# Mutating a minibinder against YabA

The target was the initiation-control protein YabA from *Exiguobacterium*.

Target sequence: MDKKEVMMRVDAIEQQMQLLTEHLGVLKEQLAYLLEENQHMYLENHHLREKVEQLAEVDTTNGDSQIALSGKGQNNLAALYQEGFHICNLHYGQVRKDGDCLFCLSMLNKH

Starting binder sequence: NNGPDESLEAQIERRLARIQRLVLMEFLEIRALILTYRLRRAGGKSPRLKRRLEITEEMMEAVAAAQ

Structure prediction before any mutation:
């Protein structure tokens, strides 16, 4: 009667919420994996960019001209670009063949 | 489940409250996971994200203590 029907509905709700809890647990594990993978790629990208910036500073050792700009890495990149090199992610370190590179200029104008 | 003298209404409230706490804990753990990730991306230097994570962790402790 009414008591039996009420308890059957409580049982059904409890079972559905237990299933929801299990699904949330699986989601949590999948999300943890994805976020750790994204964090790893972010840190590796950051470390690679730092290495590229350090290499650009070292390559200014030829000559006593005022090419070696200190301070921020963007100033060093601008010097490399003025010397005719790509500084974009696609062609970094390569000699430019067609004049200005829009990707390089976009990086230099980021402010 | 517990107590031979527990009323039907008390049993219902106890069982639903238990399940409510279990579901809420999972949501809070997911929120903490996301906030921890966002805080690491900010270099650990976002007072706003730190405060949100602290609040989330305090809620998790309260839910766990409620049994």
């Amino acid at each position: 009667m009414d008591k039996k029907e009420v308890m059957m509905r409580v049982d059904a709700i409890e079972q559905q919420m237990q299933l929801l809890t299990e699904h949330l647990g699986v989601l949590k594990e999948q999300l943890a994996y994805l976020l750790e993978e994204n964090q790893h790629m972010y840190l590796e990208n950051h470390h690679l960019r730092e290495k590229v910036e350090q290499l650009a500073e070292v390559d200014t050792t030829n000559g006593d001209s005022q090419i070696a700009l200190s301070g921020k890495g963007q100033n060093n990149l601008a010097a490399l670009y003025q010397e005719g090199f790509h500084i974009c992610n696609l062609h970094y370190g390569q000699v430019r063949k067609d004049g200005d590179c829009l990707f390089c200029l976009s990086m230099l104008n980021k402010h | 489940n517990n107590g031979p003298d527990e009323s039907l209404e008390a049993q219902i409230e106890r069982r639903l409250a238990r399940i409510q706490r279990l579901v809420l804990m999972e949501f809070l753990e997911i929120r903490a996971l996301i906030l921890t990730y966002r805080l690491r991306r900010a270099g650990g230097k976002s007072p706003r994200l730190k405060r949100r994570l602290e609040i989330t962790e305090e809620m998790m402790e309260a839910v766990a203590a409620a049994q």

All structures and outcomes here were computed predictions, and none was confirmed by experiment.

## Charged and nonpolar contacts along the first helix

The first mutant combined R15N and I34F, with the starting binder as its template. Binder R15 had formed salt bridges with target D11 and E14, while binder I34 had rested against target L31. These mutations in the binder were predicted to weaken binding to the target. No reliable pose emerged. Asparagine lacks the charge for a salt bridge and phenylalanine may have been too bulky, but their effects could not be separated.

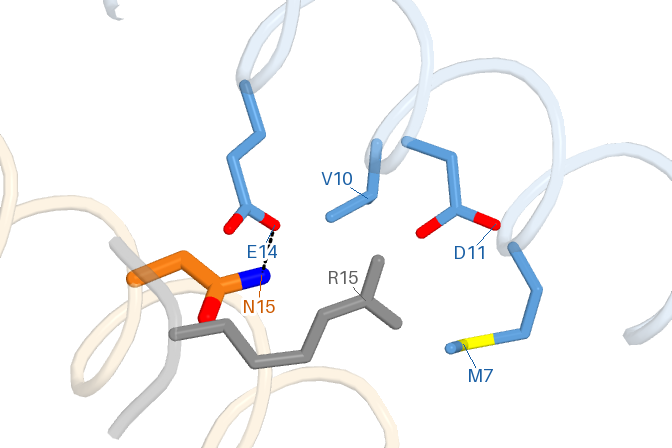
Binder R15N, with the old side chain in gray, the new one in orange, and target M7, V10, D11 and E14 in blue. Here and below, any dashes link polar atoms that lie close in one sampled model; the discussion ignores those that don't recur across predictions.

E29Y and L33W replaced a glutamate paired with target K28 and a leucine lying against target L31 and A32. Relative to the template, this mutant was expected to bind worse. Its placement was uncertain, and either the lost charge or the added aromatic bulk could have been responsible.

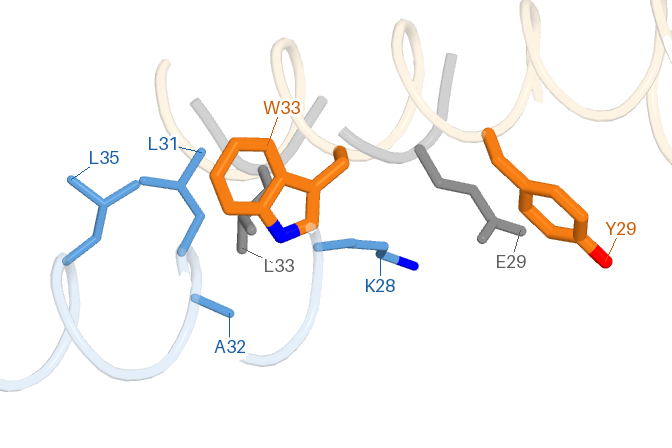
Binder L33W and E29Y with target K28, L31, A32 and L35.

Y37D and R40H changed a tyrosine that covered target L35, N38 and Q39 and an arginine that paired with target E36. Against the target, the mutant performed worse than the template in the prediction. It found no dependable binding position. Aspartate offers little packing surface and histidine is mostly uncharged, so both were plausible causes.

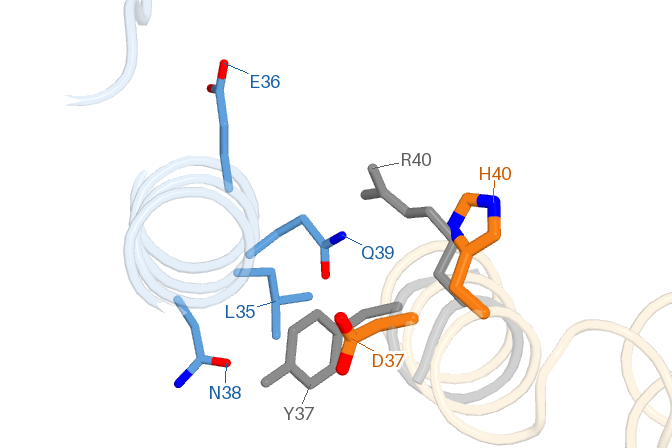
Binder Y37D and R40H with target L35, E36, N38 and Q39.

F27I and Y37I exchanged aromatic rings for isoleucines. Binder F27 had touched target L24, and binder Y37 the patch around target L35. Incorporating the pair was predicted to reduce affinity. The complex was poorly defined, so it remained a guess that the shorter side chains had lost their reach.

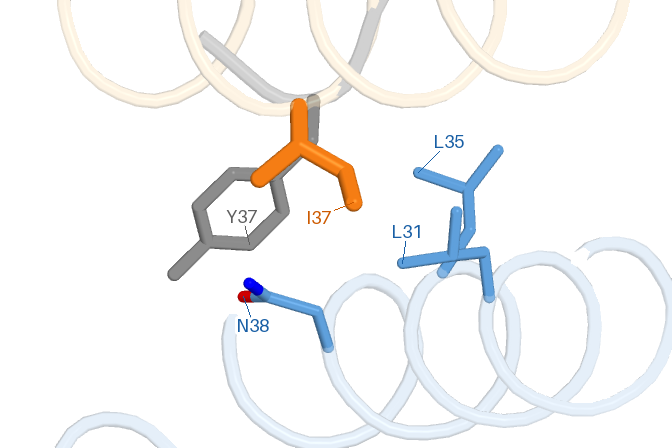
Binder Y37I with target L31, L35 and N38, the old binder overlaid on the new pose.

R18M altered a binder arginine that only grazed target E14. Predicted affinity for this mutant went down, and its pose was unreliable. So faint a contact did not explain the result, although the positive charge may have complemented the acidic target surface nearby.

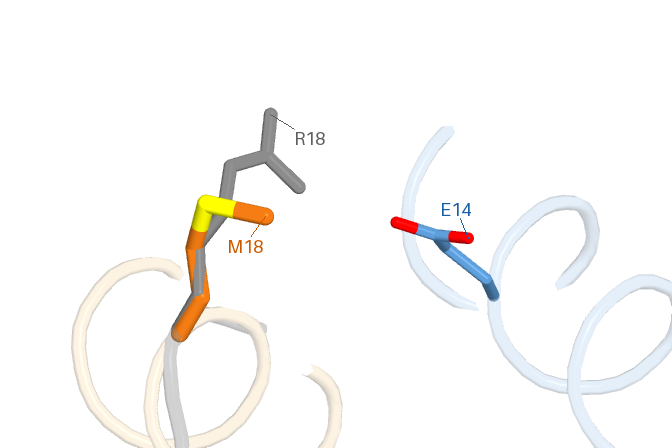
Binder R18M with target E14, the old binder overlaid on the new pose.

Q11D and V23L changed a glutamine at the fringe of target M7 and a valine seated on target M17. Together, these binder mutations weakened predicted binding to the target. Without a trustworthy pose, crowding by the longer leucine could not be distinguished from an effect of the new aspartate.

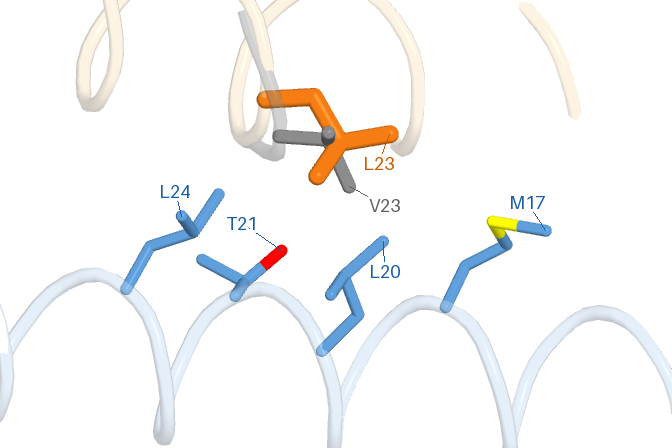
Binder V23L with target M17, L20, T21 and L24.

L33I moved the branch point of the binder side chain that met target L31 and A32. Relative to the template, it probably bound worse, according to the prediction. No clear arrangement emerged, but since the two residues match in size and are both nonpolar, shape seemed the likely cause.

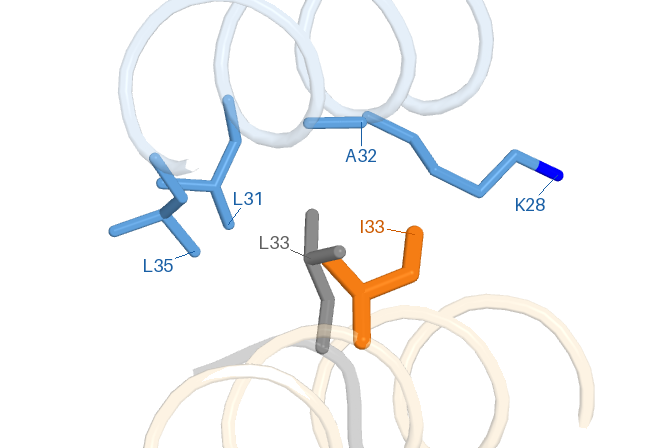
Binder L33I with target K28, L31, A32 and L35.

## Around target M7 and M17

Q11E and Q20L were also made on the starting binder, where Q11 had brushed target M7 and binder Q20 had no lasting contact. Against the target, this mutant was predicted to perform far better than the template, and both mutations were carried forward.

Binder E11 now leaned on target M7, and binder L20 on target M17. Binder R15 and R40 gained packing against target E14 and Q39, respectively. Binder I19 traded target E14 for Q18, and binder F27 lost target L24. Leucine plausibly suited the nonpolar methionine better than glutamine had, though this mutant alone could not assign the credit.

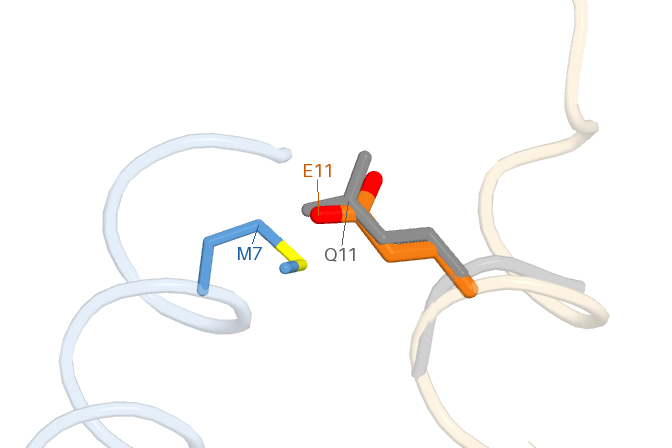
Binder Q11E with target M7.

R15K and E29F replaced the binder's partners for the acidic target residues D11 and E14 and for target K28. Incorporating them sharply reduced predicted affinity and left no credible pose. Lysine keeps the charge but may span two carboxylates less well than arginine, while phenylalanine cannot form a salt bridge at all.

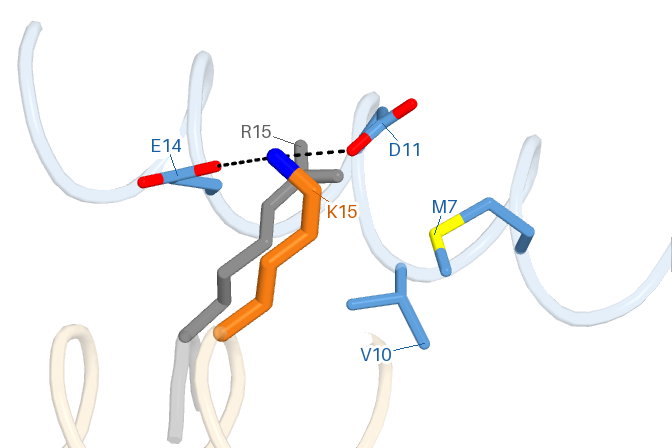
Binder R15K with target M7, V10, D11 and E14.

I12W enlarged a binder residue nestled against target M7 and V10. Predicted affinity went down steeply. The tryptophan kept both partners. Elsewhere, contacts appeared, including a salt bridge from binder D5 to target K3, while binder E11 lost target M7 and binder I30 lost target L24. Such scattered changes suggested that the large ring had shifted the helix.

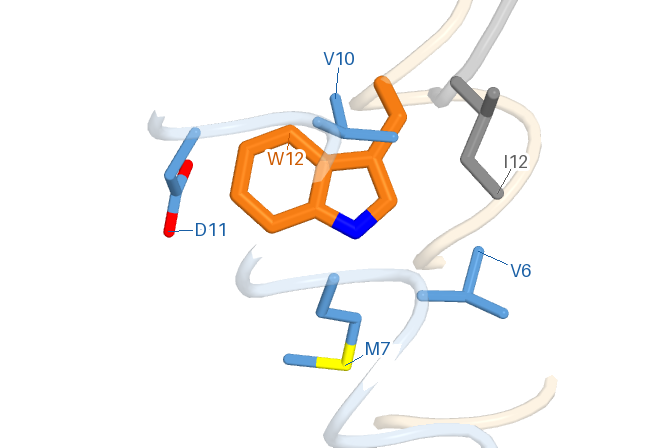
Binder I12W with target V6, M7, V10 and D11.

I19A trimmed a binder side chain that lay against target M17 and Q18. This truncation was predicted to strengthen binding to the target, and it joined Q11E and Q20L in the template. The alanine still reached target M17, but binder E11 and L20 lost their packing on target M7 and M17. The contacts did not explain the gain; perhaps a smaller residue let the helices settle together with less strain.

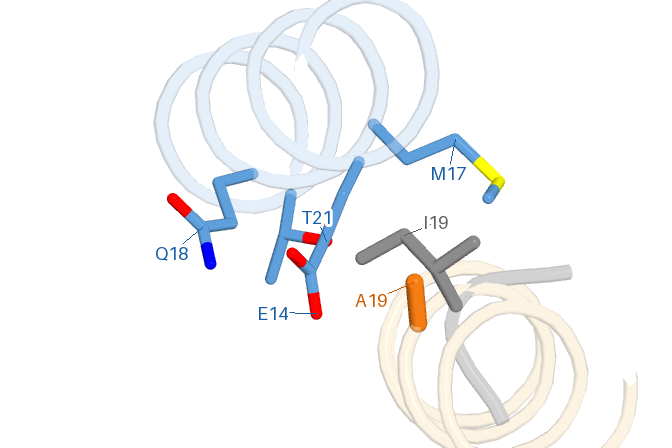
Binder I19A with target E14, M17, Q18 and T21.

## The periphery and the patch around target L31 and L35

E9Y and R31I changed binder residues with no persistent target contact. Relative to the template, the mutant was expected to bind worse. Neither new residue engaged the target, although binder D5, L20 and F27 picked up contacts with target K3, M17 and L24, respectively. These changes did not account for the loss, which may have arisen within the binder's own fold.

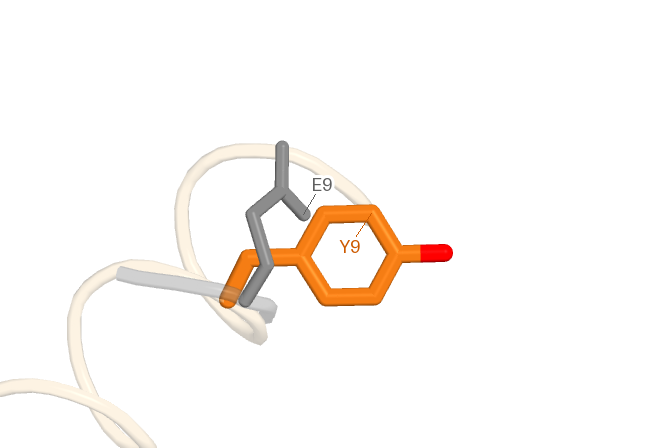
Binder E9Y, the old binder overlaid on the new pose, with no target residue near enough to draw.

L33Y put an aromatic ring in place of the leucine resting on target L31 and A32. Against the target, the modelled mutant performed far worse than the template. The tyrosine touched target K28 and A32 but no longer L31, suggesting that it could not occupy the space that leucine had filled.

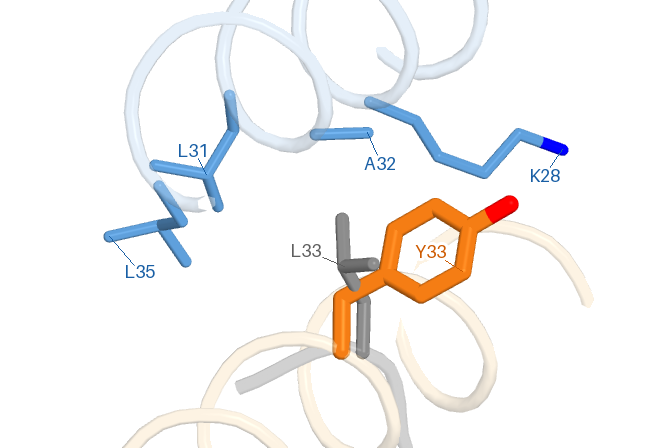
Binder L33Y with target K28, L31, A32 and L35.

Y37E replaced the binder ring that spanned target L35, N38 and Q39. Incorporating it was predicted to reduce affinity. The glutamate retained only target L35, while binder R40 lost its salt bridge to target E36 and binder R41 left target Y42. The broad ring probably helped to seat this end of the helix, consistent with the earlier aspartate and isoleucine mutants.

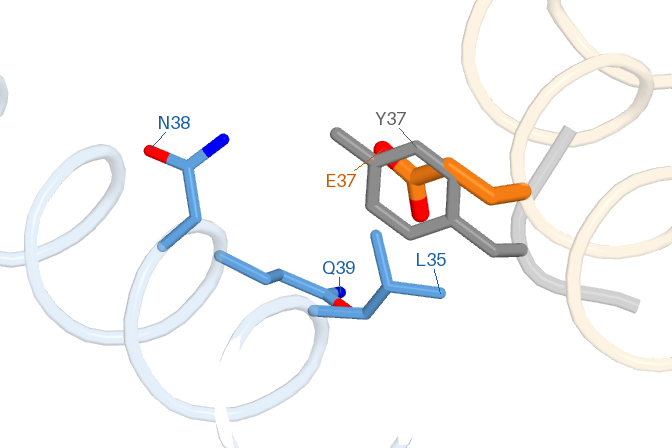
Binder Y37E with target L35, N38 and Q39.

L22K and L33R introduced positive charges where one leucine had skimmed target T21 and the other had met target L31 and A32. Predicted affinity went down. Binder K22 stayed marginal, and binder R33, like the tyrosine before it, exchanged target L31 for K28. Lost nonpolar packing and charge repulsion were plausible reasons, though neither mutation was tested alone.

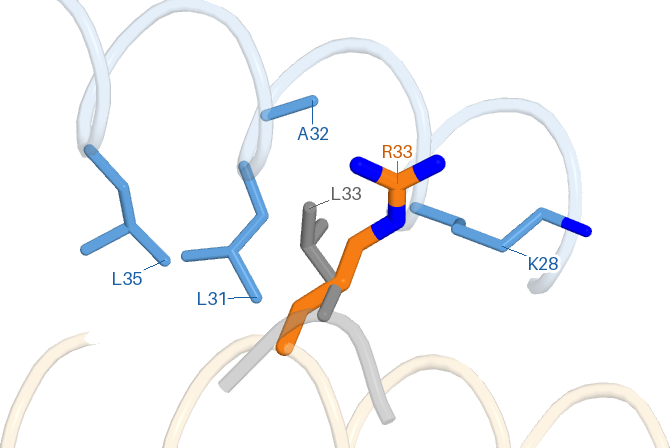
Binder L33R with target K28, L31, A32 and L35.

## The rim at target M7 and the charges around target K28

E11Q restored the original glutamine at a binder position that only brushed target M7. This reversion was predicted to leave binding about as it was, and the template kept E11. The glutamine made equally light contact. This pointed to Q20L as the likelier source of the earlier large gain, with the caveat that I19A was now present too.

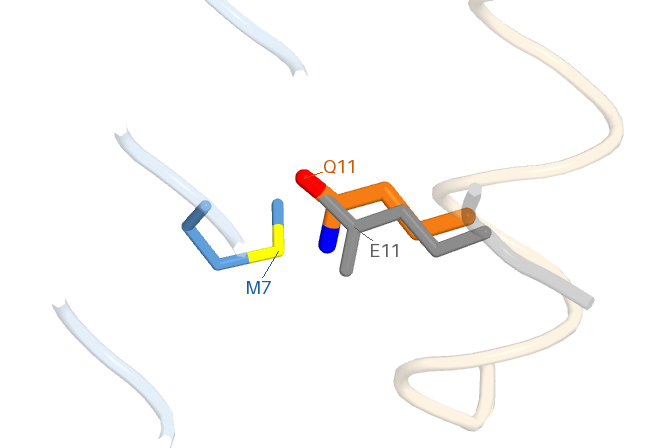
Binder E11Q with target M7.

E26W replaced a binder glutamate that lay on target L24 and formed a salt bridge with target K28. Relative to the template, it was expected to bind far worse. The tryptophan spread over target T21, L24, G25 and K28, but the salt bridge vanished and, among other shifts, binder I30 lost target L24 and L27. The wider footprint apparently could not repay the lost charge pair and disturbed packing.

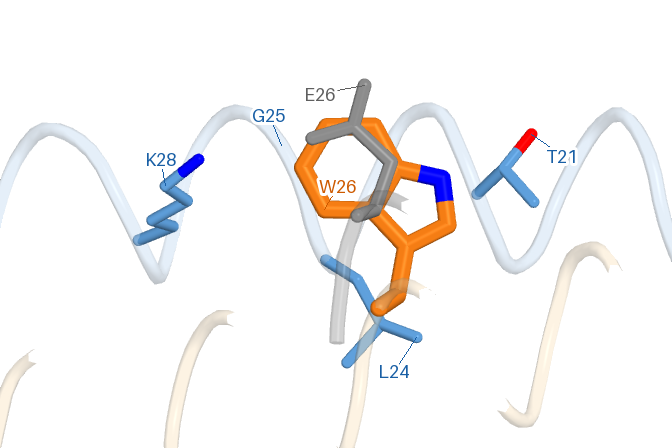
Binder E26W with target T21, L24, G25 and K28.

E29K and Y37P changed the other glutamate paired with target K28 and the tyrosine on target L35, N38 and Q39. Against the target, this mutant was predicted to perform far worse than the template. Binder K29 sat near the like charge of target K28, binder P37 made no stable contact, and binder R40 lost target E36. Repulsion, the missing ring and proline's tendency to break helices could all have contributed.

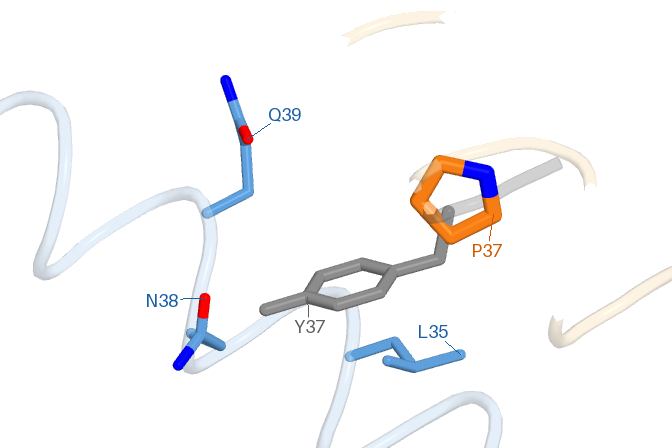
Binder Y37P with target L35, N38 and Q39.

## The interface as a whole

The best design carried Q11E, I19A and Q20L. It was predicted to bind far better than the starting binder, with a confidently modelled interface.

Final binder sequence: NNGPDESLEAEIERRLARALRLVLMEFLEIRALILTYRLRRAGGKSPRLKRRLEITEEMMEAVAAAQ

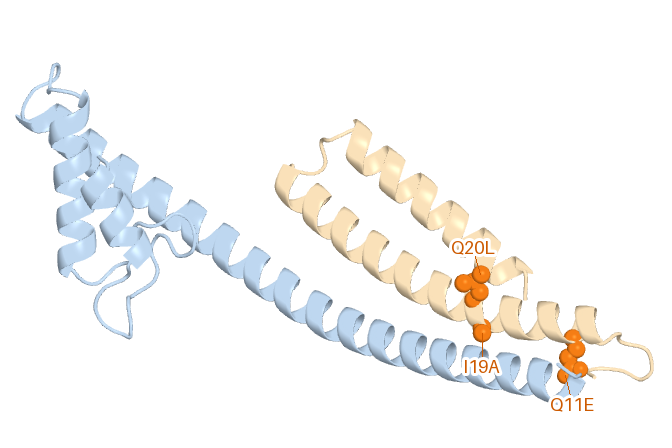
The final complex, with the target in pale blue, the binder in pale orange, and side chains that differ from the start as orange spheres.

The predictions favored a binder helix that laid a nonpolar stripe along the target. Binder L8 and I12 covered the area around target M7, binder L16 met target I13, and binder A19 and V23 met target M17. Farther along, binder I30 lay on target L24 and L27, and binder L33 and I34 on target L31. Complementary charges flanked the stripe: binder R15 faced target D11 and E14, binder E26 and E29 faced target K28, and binder R40 faced target E36.

The clearest predicted preferences in the binder were for alanine over isoleucine at 19, leucine at 33, tyrosine at 37 and arginine over methionine at 18. Leucine at 20 probably helped despite having no steady contact in the final model, and position 11 accepted glutamate or glutamine. The predictions argued against tryptophan at 12 or 26, against disturbing the salt bridges, and against assuming that a larger side chain would fit better because it touched more of the target.